Designing an antibody Fv against ribosomal protein eL18

A lone tyrosine stands out among the many glutamates at this site on large ribosomal subunit protein eL18 from Methanopyrus kandleri. Nothing here has been assayed: the structures and every effect on binding are a model's predictions.

Target sequence: MTWAPTGPTNVELRKLIRDLKKAACEYNAPVWRDVAERLSRPRRQRAEVNVGKLDGLARRGVIQEEETVLVPGKVLGDGVITQPLRVAAWRFSRTARMKIEAAGGECLTIRELLEENPEGSYIRIIE

Starting Fv: VH: QVQLQESGPGLVKPSETLSLTCTVSGFYENFQQLHWVRQAPGKGLEWLGVISILGFEGYNTPFTSRLTISVDTSKNQFSLKLSSVTAADTAVYYCARLKSSDKPHWGQGTLVTVSS VL: EIVLTQSPDFQSVTPKEKVTITCRASQSVGFFLHWYQQKPDQSPKLLIKHTKMLLSGIPSRFSGSGSGTDFTLTINSLEAEDAATYYCQQSRRGRVTFGQGTKLEIK

A model of the two together, with the target as the first chain:
Amino acid sequence: MTWAPTGPTNVELRKLIRDLKKAACEYNAPVWRDVAERLSRPRRQRAEVNVGKLDGLARRGVIQEEETVLVPGKVLGDGVITQPLRVAAWRFSRTARMKIEAAGGECLTIRELLEENPEGSYIRIIE
Amino acid sequence: QVQLQESGPGLVKPSETLSLTCTVSGFYENFQQLHWVRQAPGKGLEWLGVISILGFEGYNTPFTSRLTISVDTSKNQFSLKLSSVTAADTAVYYCARLKSSDKPHWGQGTLVTVSS
Amino acid sequence: EIVLTQSPDFQSVTPKEKVTITCRASQSVGFFLHWYQQKPDQSPKLLIKHTKMLLSGIPSRFSGSGSGTDFTLTINSLEAEDAATYYCQQSRRGRVTFGQGTKLEIK
């Protein structure tokens, strides 16, 4: 095929990846390049992270209190979360979104996080 | 489209319990938590606490012994009870959605006066 | 427990002048510092979220800066309608603190 894509076939994901690479250069923010690379992986190799893991990492101090969690993939709803975490991801399951928000946290898309924080400070990548 | 409306008695006697209700209306599929904030006349904003529908509760430290925040998810209603009130508890009481990823929603506020 | 301390508490300012209000947090809040304006008998109005992100409809004369523990709200070329009380607010981990407020008056 003359234009078979290399990398993700979802057009919205491809646009996000392009915008992340552009932001990494424009804002001198290597975190966005790292996220773009992780999102460029085949779907089966992208992060899938349950809320229980995020809660455990926060409880152990791996995720600092002022950081936003960035999952370069999908956040799933298995486990317990009782802390108000701010989480950005490509996608959330319905259960994951409900649990995060019910614990007082916030769910963002990666695009929303990029728009609010283009310099990429205070971001913790979890996969 | 979310609307927040505080309701309750405007006058409470000292030593009694102040009770307020915040009713959430309008279309909002993800409404999960609510904050209470008050403002004494001529004073600054004071955060009282937050509750989520799964029972996460956060209270401002001075209020931990007197304040209870609760939710009735079947009615989309949040409640505040502040016990043993004094004149220092006279204030406008707000319910608010303060999620930082969204524009905040504030109720109009309700004045509660603590007086004999 | 995070305490926000604003400076000054009160300022009387000539129109068209630059106004600077500071907010210091007792612990790092990262970027999660927000600025509200409140006029008498009104609910607080959010001006700036996440340190420097201006909300829709807020005049460009308002700006914010800082990170971590030290933050600034700036009003370039003050207008008469900007007479109000200004509050900083932090939102780290779902807990909220307000600064004590800064009242601006027009000379």

HC and LC mark the binder's heavy and light chain residues, and unprefixed residues are the target's. Numbering is sequential along each chain, with no antibody scheme applied. Each variant is compared with its parent, the best design so far, and its substitutions carry forward only if it becomes the new parent.

In the variant with leucine in place of HC Gln32, arginine in place of LC Ser28, isoleucine in place of LC Gly30 and methionine in place of LC Gly94, predicted binding is about as strong as in the parent. The leucine adds contact with Met98, the isoleucine lies against Glu66 and Tyr122, and the methionine reaches Arg86. The arginine finds no lasting partner, and LC Lys52 loses its salt bridge to Glu119.

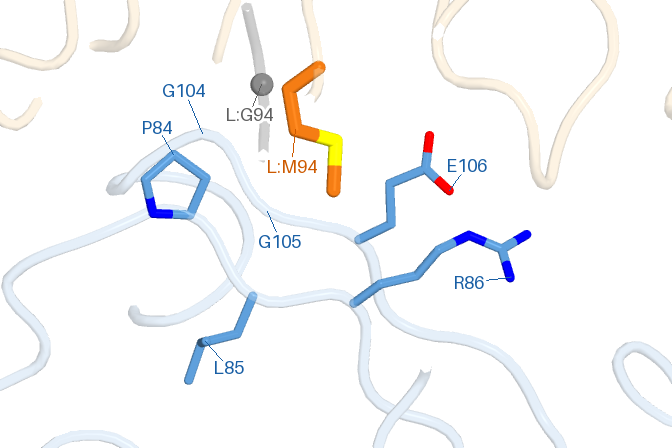
Methionine in place of LC Gly94 near Pro84 and Arg86, with the old side chain gray, the new one orange and target residues blue. Throughout, dashed lines are the polar contacts of just the one model drawn; a bond that most other predictions lack is treated as absent in the text.

Lysine in place of HC Gln32, with threonine in place of LC Gly94, renders the binder less potent in the model. The lysine forms a salt bridge with Glu101 and the threonine meets Pro84. However, backbone hydrogen bonds from HC Ser100 to Glu106 and from LC Arg93 to Ile63 disappear, so the new contacts may come at the expense of the surrounding fit.

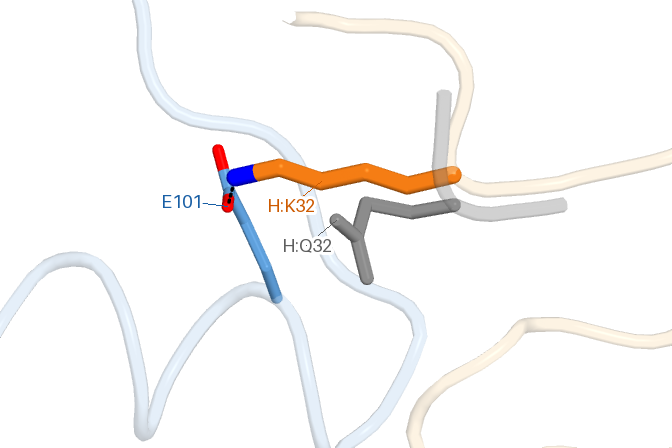
Lysine in place of HC Gln32 beside Glu101, with the old binder overlaid on the new pose.

The variant with tyrosine in place of HC Lys99 and arginine in place of HC Ser101 is predicted to lose affinity. CDR-H3 gives up its salt bridge to Glu101, the new arginine lands against the like-charged Arg97, and the pose shifts. Either electrostatic change could contribute.

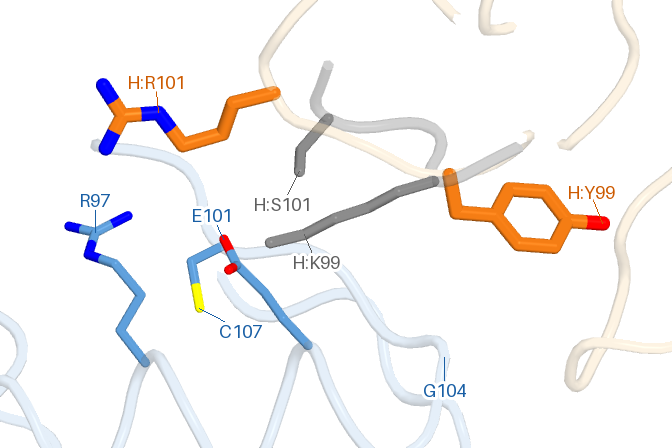
Tyrosine in place of HC Lys99 and arginine in place of HC Ser101 near Arg97 and Glu101, with the old binder overlaid.

Arginine in place of HC Gln33 is modeled with tryptophan in place of HC Phe56, and the pair appears to enhance binding. Both old residues simply rest against the end of a target helix and the loop after it. The arginine now hydrogen bonds to the backbone of Gly104 and Gly105, while the tryptophan still covers Ala103 and Gly104 and bonds to the Ala103 backbone. Helix ends like this often expose carbonyls, which plausibly suits both donors. This becomes the parent.

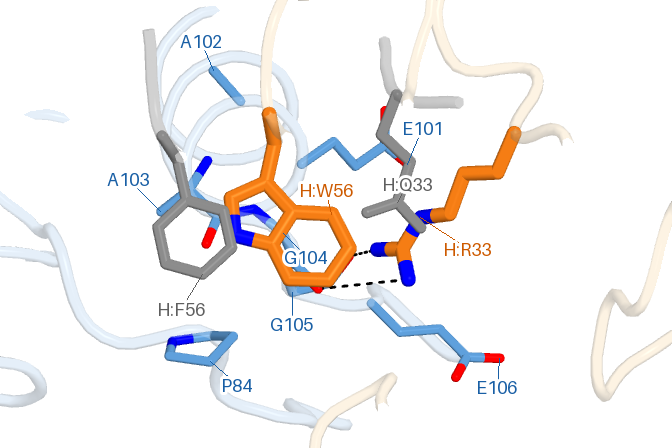
Arginine in place of HC Gln33 and tryptophan in place of HC Phe56 around Ala103, Gly104 and Gly105.

With isoleucine in place of LC Gly30 and tyrosine in place of LC Phe31, the computed interface is probably worse than the parent's. Locally CDR-L1 gains: the isoleucine contacts Glu66 and Tyr122, and the tyrosine hydrogen bonds to Arg86 and Glu116. But the pose moves and HC Trp56 loses its bond to Ala103, which may outweigh those gains.

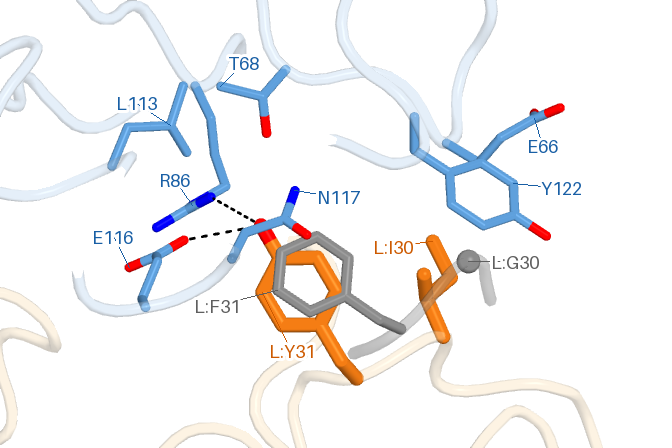
Isoleucine in place of LC Gly30 and tyrosine in place of LC Phe31 near Glu66, Arg86, Glu116 and Tyr122.

In the variant with asparagine in place of HC Ser52 and glutamate in place of HC Leu98, predicted binding is stronger than in the parent. Neither old residue holds a consistent contact. The asparagine, longer than serine, reaches from CDR-H2 to hydrogen bond with the Glu101 backbone. The glutamate sits near the like-charged Glu106, so the asparagine seems the likelier contributor, though neither is tested alone. Both carry forward in the new parent.

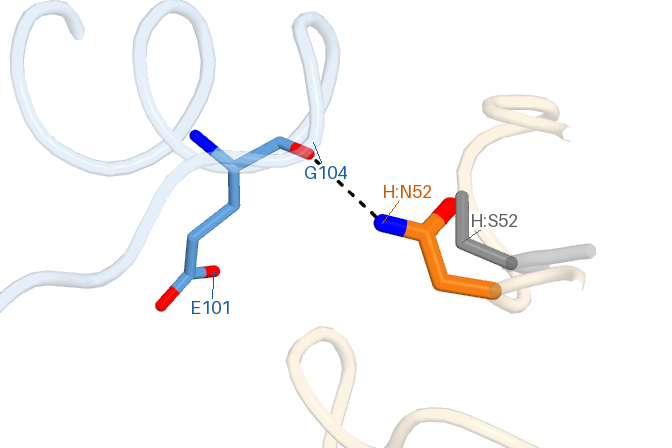
Asparagine in place of HC Ser52 beside Glu101 and Gly104.

Combining glutamine in place of HC Arg33, glutamine in place of HC Asn52, lysine in place of LC Val29 and asparagine in place of LC Arg93 renders the binder far less potent in the prediction. The replaced side chains supply the parent's bonds to the Gly104 and Glu101 backbone, plus salt bridges to Glu106 and Glu65. Losing them together is a plausible cause, but the model cannot place this variant reliably, so its contacts are unknown.

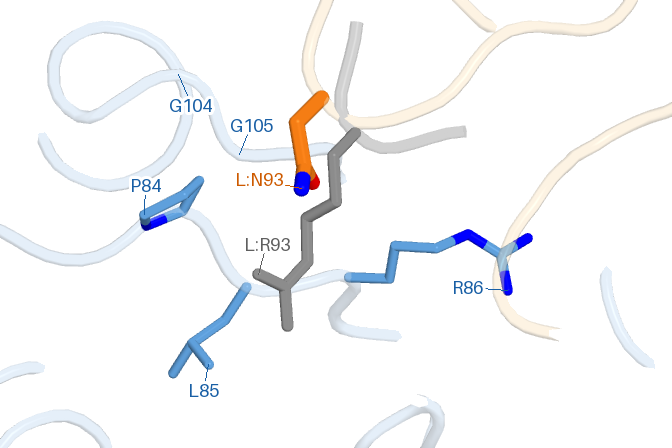
Asparagine in place of LC Arg93, with Pro84, Leu85 and Arg86 drawn and the old binder overlaid.

The variant with arginine in place of HC Ser101, tyrosine in place of LC Phe31, arginine in place of LC Met53 and asparagine in place of LC Arg92 gains slightly in predicted affinity. HC Arg101 this time pairs with Glu112, and LC Tyr31 hydrogen bonds to Glu116. LC Arg53 stays unengaged, while Glu65 trades its salt bridges with CDR-L3 for a hydrogen bond to LC Asn92. HC Arg101 and LC Tyr31 both appear in earlier setbacks, so their value may depend on context. This is the new parent.

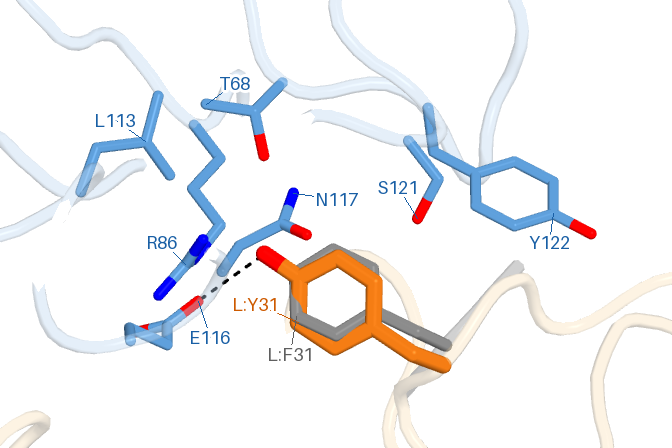
Tyrosine in place of LC Phe31 near Glu116, Asn117 and Tyr122.

Phenylalanine in place of HC Leu54 is modeled with tyrosine in place of LC Ser28, and together they appear to impair binding severely. The phenylalanine touches Glu101 and Ala102 just as leucine does, while the tyrosine forfeits serine's hydrogen bond to Glu66, and LC Ser67 lets go of Tyr122. Aromatic bulk may fit poorly at either position, but these contacts hardly explain so large a drop.

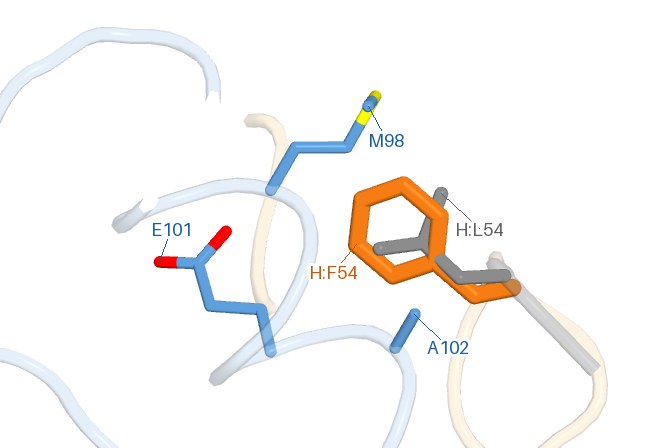
Phenylalanine in place of HC Leu54 beside Met98, Glu101 and Ala102.

With valine in place of HC Leu54 and threonine in place of HC Ser100, the computed interface is likely on a par with the parent's. The shorter valine loses Ala102, and the threonine drops the hydrogen bond to Glu106. Other residues seem to compensate, as HC Trp56 picks up Ala102 and HC Arg33 pairs with Glu106.

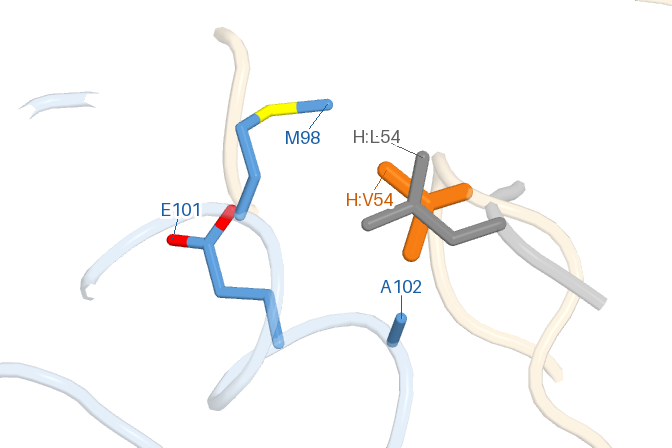
Valine in place of HC Leu54 beside Met98, Glu101 and Ala102.

In the variant with valine in place of HC Leu54 and leucine in place of LC Asn92, expected binding is about as strong as in the parent. The valine again cedes Ala102 to HC Trp56. The leucine swaps a hydrogen bond to Glu65 for packing along Glu65 and Glu66, suggesting that this position need not be polar.

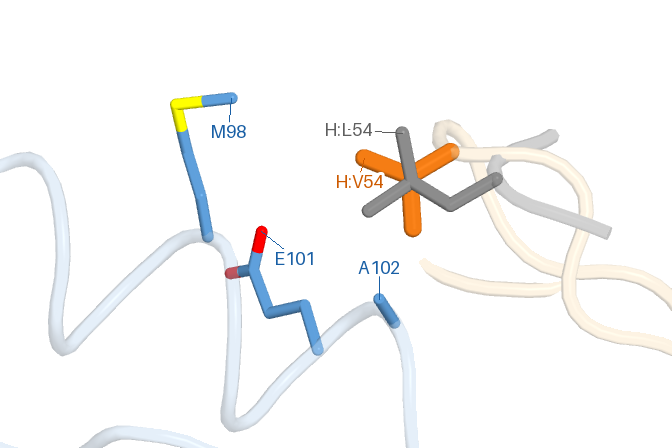
Met98, Glu101 and Ala102 with valine in place of HC Leu54.

Threonine in place of HC Ser100, with serine in place of LC Lys52, leaves predicted potency about the same. Here the threonine keeps the hydrogen bond to Glu106. The serine gives up the CDR-L2 salt bridge to Glu119, which therefore looks dispensable.

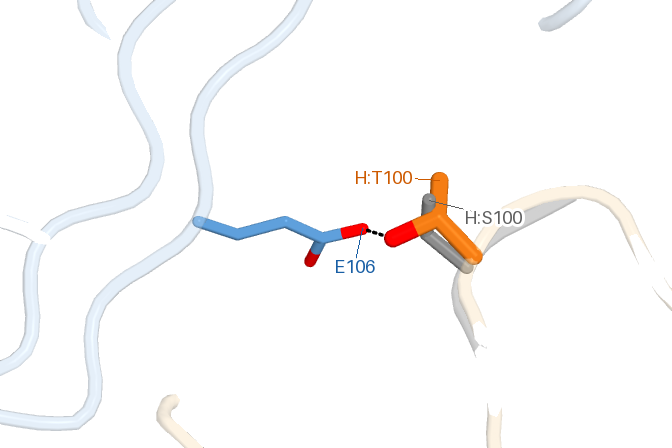
Threonine in place of HC Ser100 beside Glu106.

The variant with valine in place of HC Leu54, threonine in place of HC Ser100, alanine in place of LC Thr51 and leucine in place of LC Asn92 roughly keeps its predicted affinity. The valine contacts Met98, Glu101 and Ala102, and the leucine again lies along Glu65 and Glu66. HC Arg33 takes up Glu106 as the threonine leaves it, and LC position 51 has no stable contact either way.

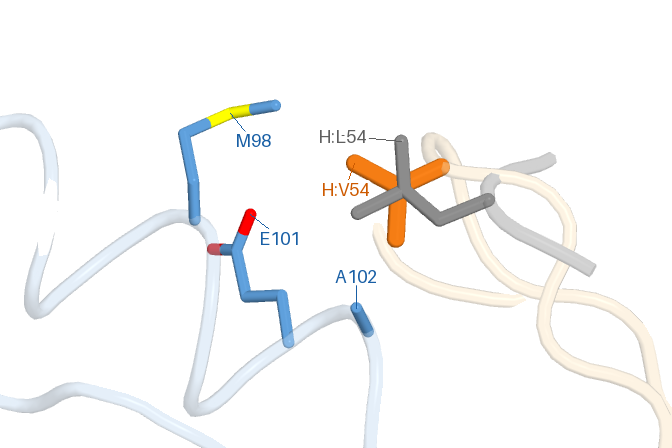
Valine in place of HC Leu54, shown with Met98, Glu101 and Ala102.

Lysine in place of HC Arg33 is modeled with leucine in place of LC Gly94, and binding appears largely unaffected. The lysine loses the bond to the Gly104 backbone, while the leucine gains contact with Pro84 and HC Arg101 forms a salt bridge with Glu106. These changes may offset one another.

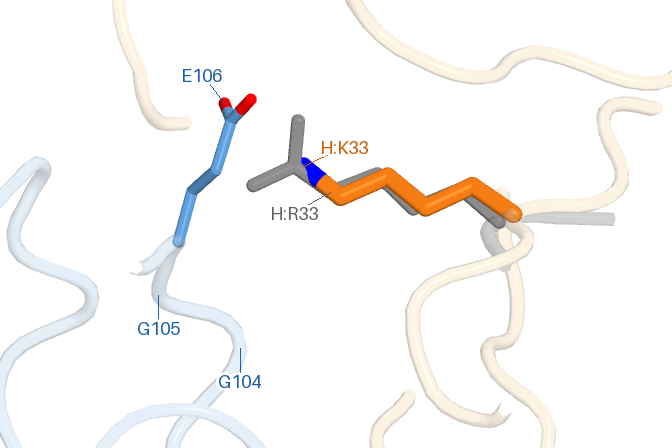
Lysine in place of HC Arg33 near Gly104, Gly105 and Glu106.

The best design, predicted to bind far better than the start, carries HC Arg33, HC Asn52, HC Trp56, HC Glu98, HC Arg101, LC Tyr31, LC Arg53 and LC Asn92.

Final Fv: VH: QVQLQESGPGLVKPSETLSLTCTVSGFYENFQRLHWVRQAPGKGLEWLGVINILGWEGYNTPFTSRLTISVDTSKNQFSLKLSSVTAADTAVYYCAREKSRDKPHWGQGTLVTVSS VL: EIVLTQSPDFQSVTPKEKVTITCRASQSVGYFLHWYQQKPDQSPKLLIKHTKRLLSGIPSRFSGSGSGTDFTLTINSLEAEDAATYYCQQSNRGRVTFGQGTKLEIK

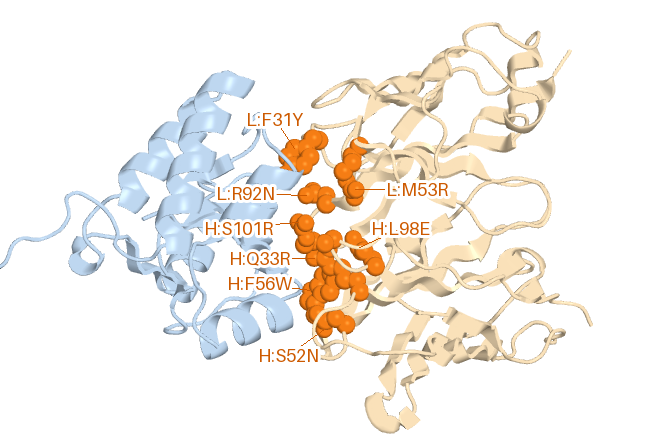
The final complex, target pale blue and binder pale orange, with side chains that differ from the start as orange spheres.

The predictions chiefly favor hydrogen bond donors facing the target backbone from Glu101 to Gly104: arginine at HC 33 (lysine may serve), asparagine at HC 52 and tryptophan at HC 56, with leucine or valine alongside at HC 54. Around that patch they favor partners for the glutamates: a small hydroxyl at HC 100 for Glu106, arginine at LC 93 against Glu65 and, more tentatively, arginine at HC 101 for Glu112 and tyrosine at LC 31 for Glu116. LC 52 and LC 92 look tolerant. They disfavor aromatics at HC 54 and LC 28 together, replacing several polar anchors at once, and added local contacts that shift the whole pose.